# Mutating a helical minibinder against a spider ion transport peptide-like protein

The target was an ion transport peptide-like protein from the orb-weaver spiders (Araneidae), and the sequence used may represent a single domain.

Target sequence: MNPSPLAYFLVMFLAVVSASVDREAKRSFSDLGCMGVYDKAKFARLDRMCEECYQLFRESDVHTSCRSNCFKNEYFTGCVDALLLRKDQQRLDYMVEQLYGRRR

The starting minibinder, 63 residues long: MSEKERLERIKAFARWFIKNLGKNLDSETKIRYYLRFAEYFEENPDDPEAKELLEKLKELVKS

Here is the predicted structure of the unmutated complex.
Amino acid sequence: MNPSPLAYFLVMFLAVVSASVDREAKRSFSDLGCMGVYDKAKFARLDRMCEECYQLFRESDVHTSCRSNCFKNEYFTGCVDALLLRKDQQRLDYMVEQLYGRRR
Amino acid sequence: MSEKERLERIKAFARWFIKNLGKNLDSETKIRYYLRFAEYFEENPDDPEAKELLEKLKELVKS
Repeated sequence: MNPSPLAYFLVMFLAVVSASVDREAKRSFSDLGCMGVYDKAKFARLDRMCEECYQLFRESDVHTSCRSNCFKNEYFTGCVDALLLRKDQQRLDYMVEQLYGRRR
Repeated sequence: MSEKERLERIKAFARWFIKNLGKNLDSETKIRYYLRFAEYFEENPDDPEAKELLEKLKELVKS
């Protein structure tokens, strides 16, 4: 039994949409200055922390500054402190270094 | 998140700002952050650390 034309188009459409989403996520990764290994879960975790920090301190550039230089900045460190995640600081810094890809 | 919890977290951010972040910002940005911190700290006038932090932020803006 051959797949219906509709099923074929749906599969191809989903493949195109998935590829477009992946390209945009990798573009955001690169635009932030991340030069290491793209890891969607790690990137999303760090981005969520910057969002939570912005929800805490509603200044317009907190989210943007927190994400800058691939999260390798003093805003991100301050956000970790403010979110009471200091015990996780070493683990988070390791994630940042993996995404960043370049030593200071 | 409770209001007390929020205040403690904003105080933590203010401490980091004074020590590290604020030193590298231009005057207009420092003033903008100061005013935002002041909004939170003035809602909590009974917290002595909030008063102290606000004074330190004022000094930072003047420098």

The site on the target ran from helical Gln55 and Leu56, through a loop bearing Phe57, Arg58 and Glu59, to helical Asp61 and Val62. It also took in a largely helical stretch from Glu74 to Leu84, and so mixed hydrophobic surface with acidic side chains. The binder faced it with Arg6, Arg9, Ile10, Phe13, Trp16 and Leu21 on helix 1, and Arg32, Tyr33, Arg36, Phe37 and Tyr40 on helix 2.

All structures, and all verdicts on whether a mutation strengthened, weakened or maintained binding, were computed rather than measured.

## 1. Arg9Lys/Ile10Met

With Arg9Lys/Ile10Met in helix 1, the design scored far above the starting binder and became the running best. Lys9 kept the arginine's contacts with target Leu56, Ala82 and Leu84 and added Leu83. Ile10 had lain against target Leu56 alone, whereas the longer, unbranched methionine also reached Phe57.

Elsewhere, binder Ala12 met target Ala82 and binder Tyr33 gained a hydrogen bond to target Tyr75. Binder Trp16 lost its bond to the target's Glu74 backbone, and binder Tyr40 left Phe57. Fuller coverage of the hydrophobic surface probably explained the gain, though neither mutation was tested alone.

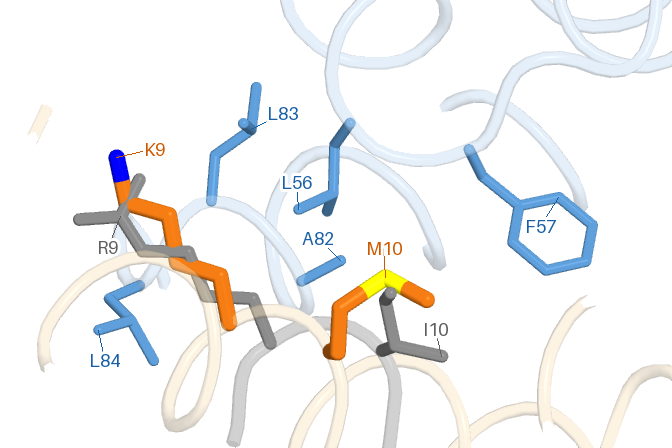
Arg9Lys/Ile10Met beside target Leu56, Phe57, Ala82, Leu83 and Leu84, with old side chains in gray, new ones in orange and target residues in blue. These views use one predicted model apiece and draw its polar contacts as dashes; only those that persist from model to model count as bonds in the text.

## 2. Phe37Trp

Phe37Trp, in helix 2, was predicted to be helpful and was carried forward. Both rings rested against target Phe57, and binder Trp16 recovered its hydrogen bond to the backbone of target Glu74. Since the partner at position 37 stayed the same, the larger indole may simply have covered it better.

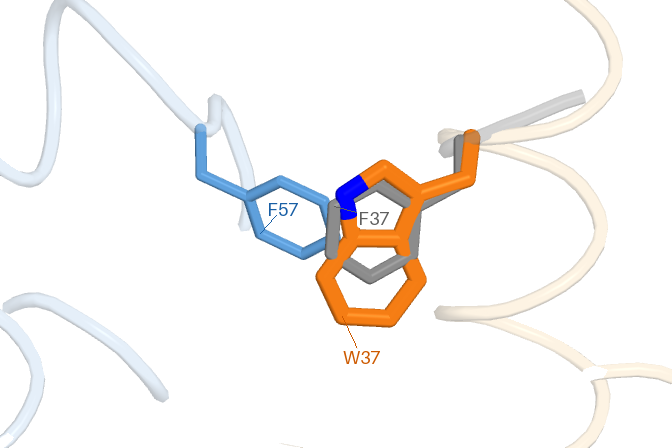
Phe37Trp beside target Phe57.

## 3. Asn20Pro

Asn20Pro scored far below the running best and was dropped. The asparagine had only grazed target Glu74, and proline made no lasting contact, so little was lost directly. More likely, proline, which has no amide hydrogen for helical bonding, disturbed helix 1 between the binder's contact residues Trp16 and Leu21.

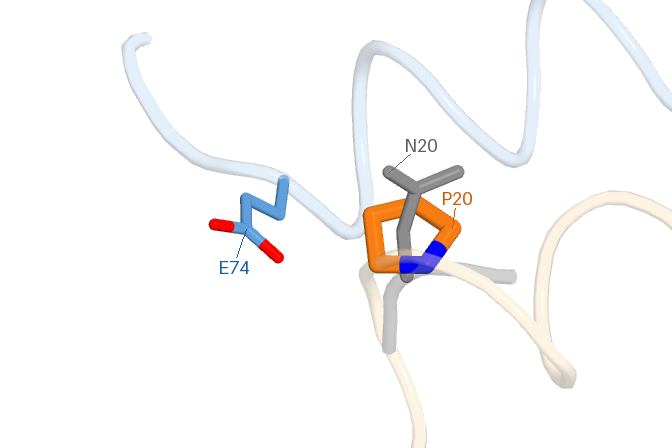
Asn20Pro near target Glu74.

## 4. Arg36His

The helix 2 mutation Arg36His was predicted to be harmful and was not kept. Arg36 had lain along target Phe57 and Arg58, hydrogen-bonded to the Arg58 backbone and formed a salt bridge with Glu59. Histidine preserved the packing but lost the backbone bond and offered Glu59 only a hydrogen bond. A shorter, mostly neutral side chain seemed a poorer match for this loop.

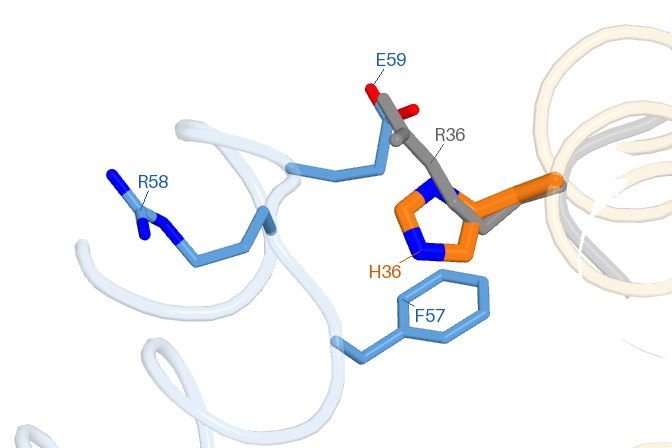
Arg36His with target Phe57, Arg58 and Glu59.

## 5. Arg32Lys/Arg36Ala

Arg32Lys/Arg36Ala put the design far below the running best, and the pair was discarded. Binder Arg32 had formed salt bridges with target Glu59 and Asp61, next to Arg36's hold on the loop. The variant could not be placed reliably on the target, so its contacts were unknown. Alanine could not have supplied Arg36's polar bonds, but the lysine's share of the damage remained open.

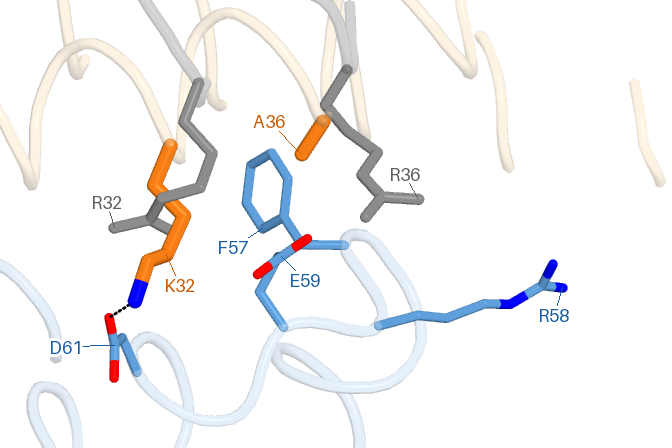
Arg32Lys/Arg36Ala with target Phe57, Arg58, Glu59 and Asp61.

## 6. Phe17Tyr/Lys58Glu

The design carrying Phe17Tyr/Lys58Glu scored above the running best and replaced it. Neither binder position, in helices 1 and 3 respectively, touched the target consistently before or after. Binder Trp16 exchanged its backbone hydrogen bond to target Glu74 for packing against Glu74 and Asp81. The effect may have been indirect, as the contacts did not clearly account for it.

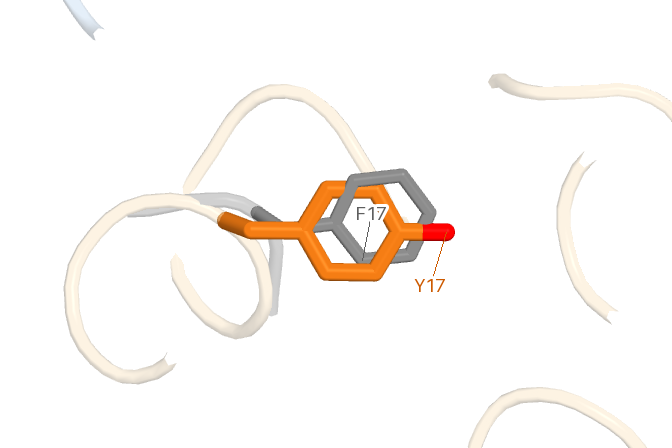
Phe17Tyr, with no target residue close enough to be drawn.

## 7. Arg6Asp/Phe13Ala

Arg6Asp/Phe13Ala was predicted to be very harmful and was rejected. Binder Arg6 had hydrogen-bonded to the backbone of target Gln55 and Leu56, while binder Phe13 sat against target Phe57, Gly78 and Ala82. No trustworthy arrangement of the complex emerged for the variant. Aspartate cannot donate arginine's hydrogen bonds and alanine would leave a hydrophobic gap, so either could have been responsible.

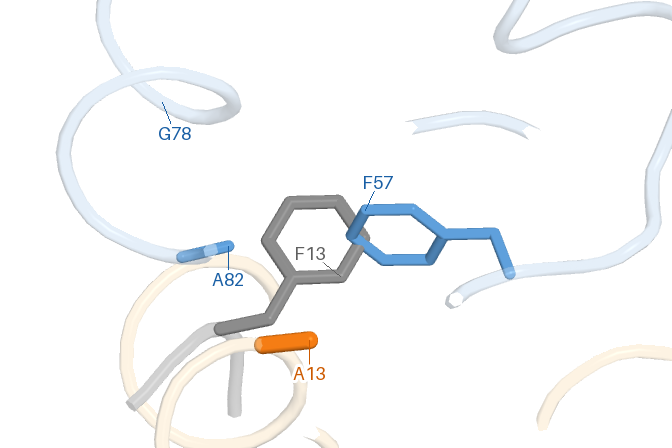
Phe13Ala with target Phe57, Gly78 and Ala82.

## 8. Leu21Val/Ser27Ala

Leu21Val/Ser27Ala scored about level with the running best, which stayed in place. Although smaller than leucine, Val21 still reached target Glu74 and Tyr75, and binder position 27 remained off the interface. Binder Phe13 gained target Val62 and binder Trp16 traded target Asp81 for Tyr75, while binder Tyr33 lost its hydrogen bond to Tyr75. These shifts may have roughly cancelled.

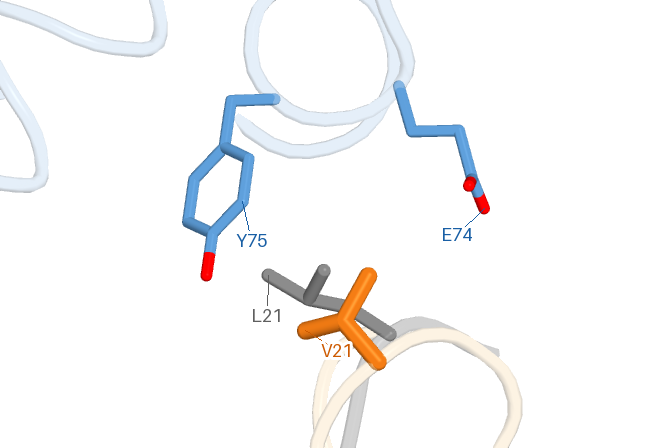
Leu21Val beside target Glu74 and Tyr75.

## 9. Arg6Ile

On its own, Arg6Ile scored below the running best and was set aside. Isoleucine made no hydrogen bonds to the backbone of target Gln55 and Leu56, and scarcely brushed Leu56. Binder Trp16 also gave up its packing on target Glu74 and Asp81 for the earlier backbone bond. Position 6 appeared to need arginine's reach and hydrogen-bond donors.

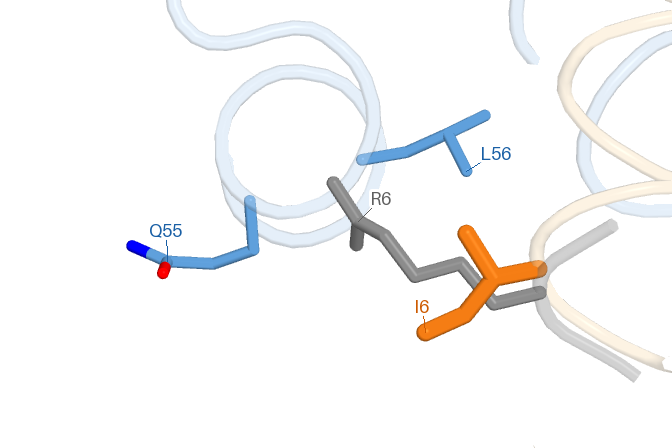
Arg6Ile near target Gln55 and Leu56.

## 10. Lys51Arg

Lys51Arg was predicted to be harmless but no improvement, and was not adopted. This helix 3 position had no persistent target contact with either side chain, and the swap preserved its positive charge.

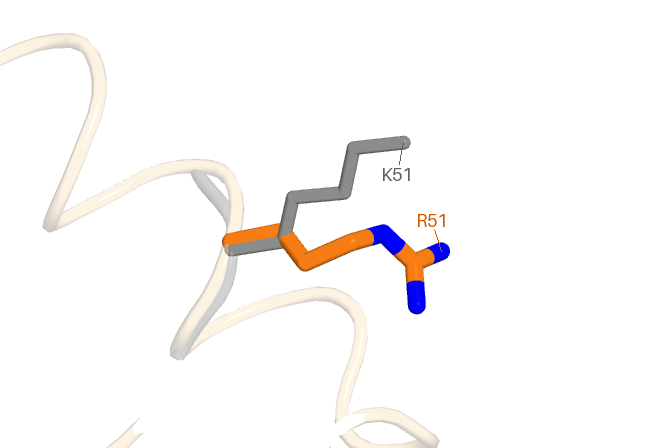
Lys51Arg, with no target residue near enough to show.

## 11. Ala12Phe/Leu21Met

Combining Ala12Phe/Leu21Met gave a design that scored below the running best and went no further. Binder Ala12 had only skimmed target Asp81, Ala82 and Leu84, whereas phenylalanine packed against Leu84 and Arg86. Binder Met21 kept target Tyr75 but lost Glu74. The cost could have come from that loss or from the added bulk at position 12.

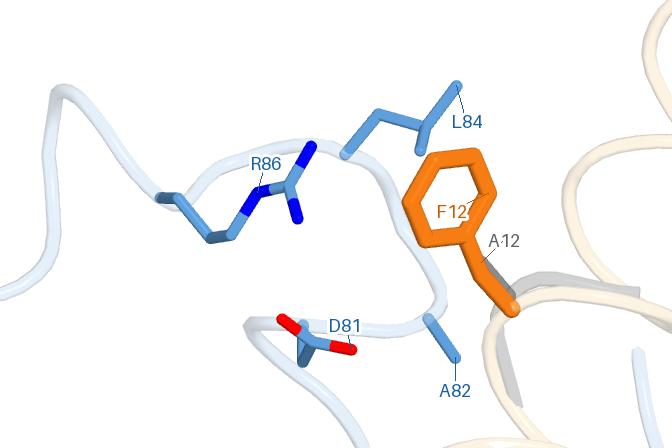
Ala12Phe with target Asp81, Ala82, Leu84 and Arg86.

## 12. Lys9Ser/Leu21Pro

Lys9Ser/Leu21Pro was predicted to be harmful, so the running best stood. Ser9 retained target Leu56 and hydrogen-bonded to the Ala82 backbone, but lost the lysine's packing on Ala82, Leu83 and Leu84. Pro21 no longer held target Glu74 or Tyr75. Among other shifts, binder Arg6 lost its bond to target Gln55. Thinner packing toward both ends of helix 1 was a plausible cause.

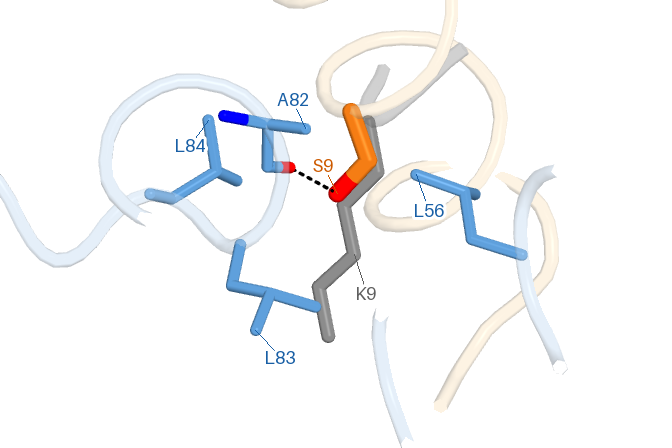
Lys9Ser with target Leu56, Ala82, Leu83 and Leu84.

## 13. Asn20Ser/Leu21Val

The pair Asn20Ser/Leu21Val was predicted to be harmless, with no gain to carry forward. Ser20, like asparagine, only grazed target Glu74. Val21 kept target Glu74 and Tyr75, with the same surrounding shifts as in design 8. The tolerance of serine supported the idea that the trouble in design 3 lay in proline's backbone.

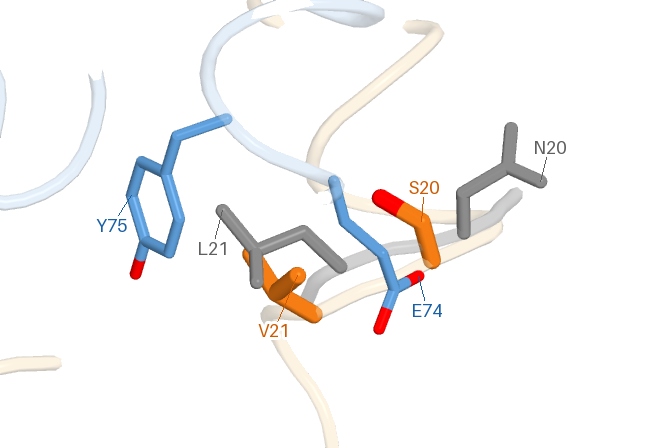
Asn20Ser/Leu21Val beside target Glu74 and Tyr75.

## 14. Leu25Tyr/Arg32Ala

Leu25Tyr/Arg32Ala scored far below the running best and was discarded. Leu25, in a binder loop, had made only glancing contact with target Tyr75, whereas binder Arg32 had paired with target Glu59 and Asp61. The variant's placement was too uncertain to read contacts from. Losing the salt bridges was the likelier cause, although the tyrosine could not be cleared.

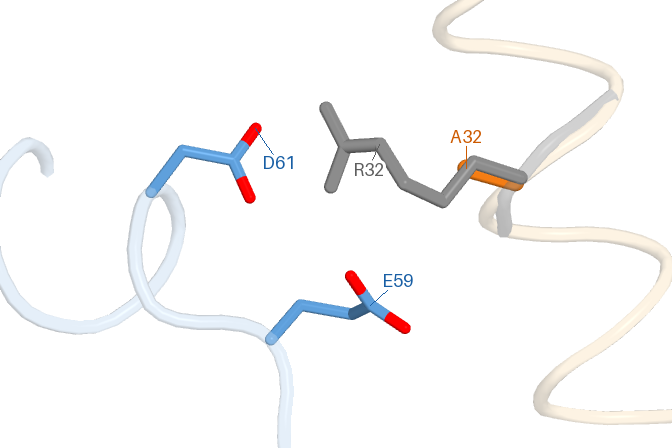
Arg32Ala with target Glu59 and Asp61, the variant superimposed on the earlier design's pose.

## 15. Arg6Trp/Ala12Ser

Together, Arg6Trp/Ala12Ser were predicted to be harmful, and neither was kept. Trp6 lay against target Gln55 and Leu56 without the arginine's backbone hydrogen bonds. Ser12 bonded to both the backbone and side chain of target Asp81 and touched Ala82, while binder Leu21 lost target Glu74. As with Arg6Ile, the missing bonds at position 6 may have mattered most.

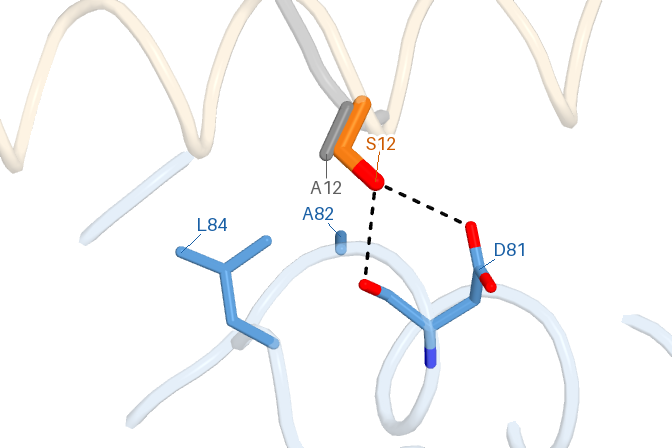
Ala12Ser with target Asp81, Ala82 and Leu84.

## 16. Leu21Met/Thr29Ile

With Leu21Met/Thr29Ile, the design scored below the running best and was dropped. Met21 again held target Tyr75 but not Glu74, and binder position 29 stayed at the fringe of target Asp61. The repeat suggested that methionine fitted less well than leucine, though placing hydrophobic isoleucine near a carboxylate might also have cost something.

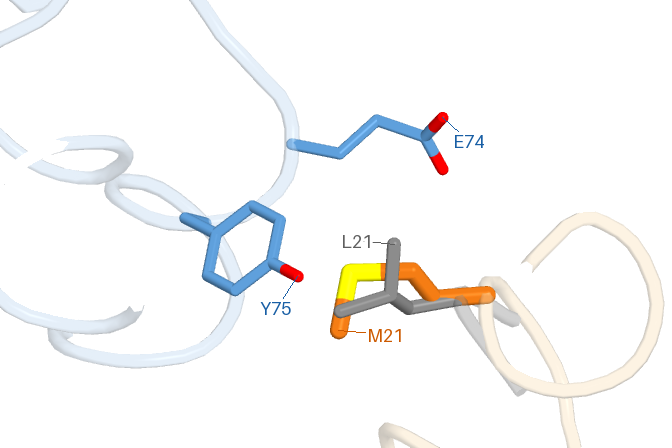
Leu21Met beside target Glu74 and Tyr75.

## 17. Lys9Phe/Arg36Asn

Lys9Phe/Arg36Asn was predicted to be harmful and was rejected. Phe9 gained target Cys53 and Phe57 while leaving Leu84. Asn36 touched target Phe57 and bonded to its backbone, but lost Arg58 and the Glu59 salt bridge.

Helix 1 contacts also shifted. For example, binder Met10 left target Leu56, and binder Arg6 lost its bond to target Gln55 and approached the like charge of target Arg58. The new aromatic packing apparently did not repay these losses.

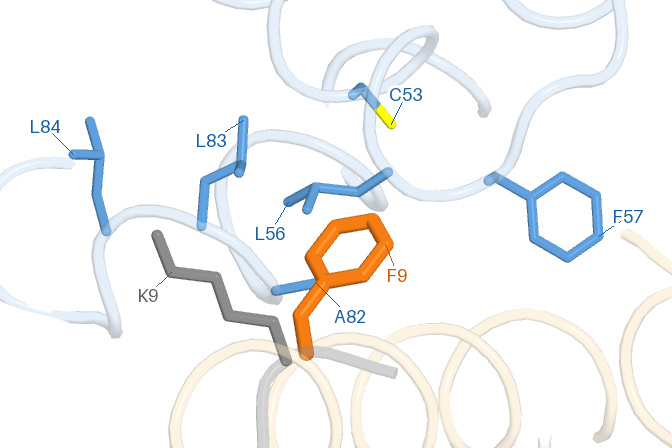
Lys9Phe with target Cys53, Leu56, Phe57, Ala82, Leu83 and Leu84.

## 18. Leu21Ile/Lys51Arg

Leu21Ile/Lys51Arg scored on a par with the running best and did not displace it. Ile21 maintained the packing on target Glu74 and Tyr75, and binder Arg51 stayed clear of the target. Binder Phe13 picked up target Val62, and binder Trp16 exchanged target Asp81 for Tyr75. Like valine, isoleucine seemed an adequate branched substitute for leucine.

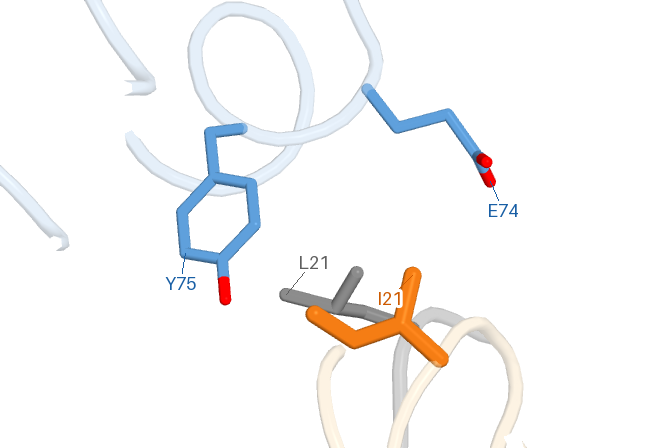
Leu21Ile beside target Glu74 and Tyr75.

## 19. Tyr33His/Arg36Lys

Tyr33His/Arg36Lys was predicted to be strongly harmful and was not adopted. Tyr33 had packed against target Phe57, Glu59, Asp61, Val62 and Tyr75, hydrogen-bonding to Asp61 and Tyr75. Histidine kept only the Phe57 packing and the Asp61 bond. Binder Lys36 preserved the salt bridge to target Glu59 but lost Arg58, including the backbone bond. Retaining a ring and a charge was apparently not enough, though the two effects could not be separated.

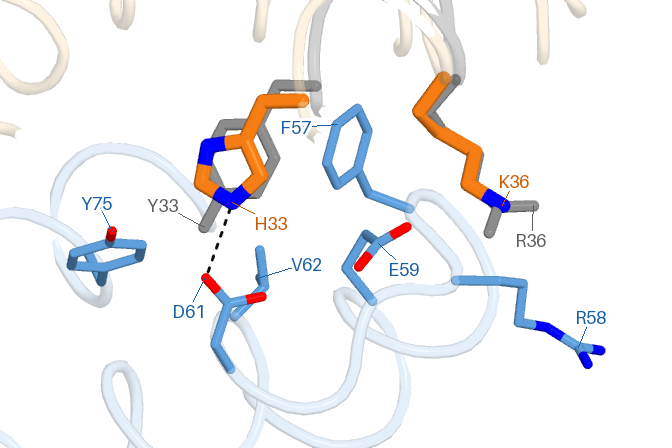
Tyr33His/Arg36Lys with target Phe57, Arg58, Glu59, Asp61, Val62 and Tyr75.

## The best design and what the target wants

Design 6 was the best overall. It carried Arg9Lys/Ile10Met/Phe17Tyr/Phe37Trp/Lys58Glu, scored far above the starting binder and had a confidently predicted interface.

Final sequence: MSEKERLEKMKAFARWYIKNLGKNLDSETKIRYYLRWAEYFEENPDDPEAKELLEKLEELVKS

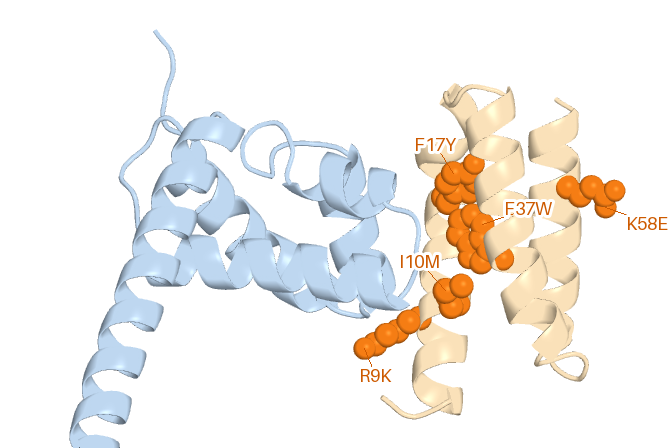
The final complex, with the target in pale blue, the binder in pale orange and side chains that differ from the start as orange spheres.

The predictions favored broad hydrophobic coverage of target Phe57, provided by binder Met10, Phe13, Tyr33 and Trp37, with tryptophan preferred to phenylalanine at 37. Along helix 1, they favored a long Lys9 across target Leu56 and Ala82 to Leu84, and a branched aliphatic residue at 21 (leucine, valine or isoleucine) against target Glu74 and Tyr75. Binder Trp16 covered the target helix from Glu74 to Asp81 but was never varied.

The favored polar contacts came from binder Arg6 to the target's Gln55 and Leu56 backbone, Arg32 to target Glu59 and Asp61, Arg36 to target Glu59 and the Arg58 backbone, and Tyr33 to target Asp61 and Tyr75. Single mutations supported the arginines at 6 and 36, whereas the evidence for binder positions 9, 10, 13, 21, 32 and 33 came from pairs.

The predictions argued against replacing those arginines, shrinking binder Phe13 or Tyr33, or putting proline into helix 1. Every design that gave up Arg6, Arg32 or Arg36 scored below the running best, even when it gained contacts elsewhere.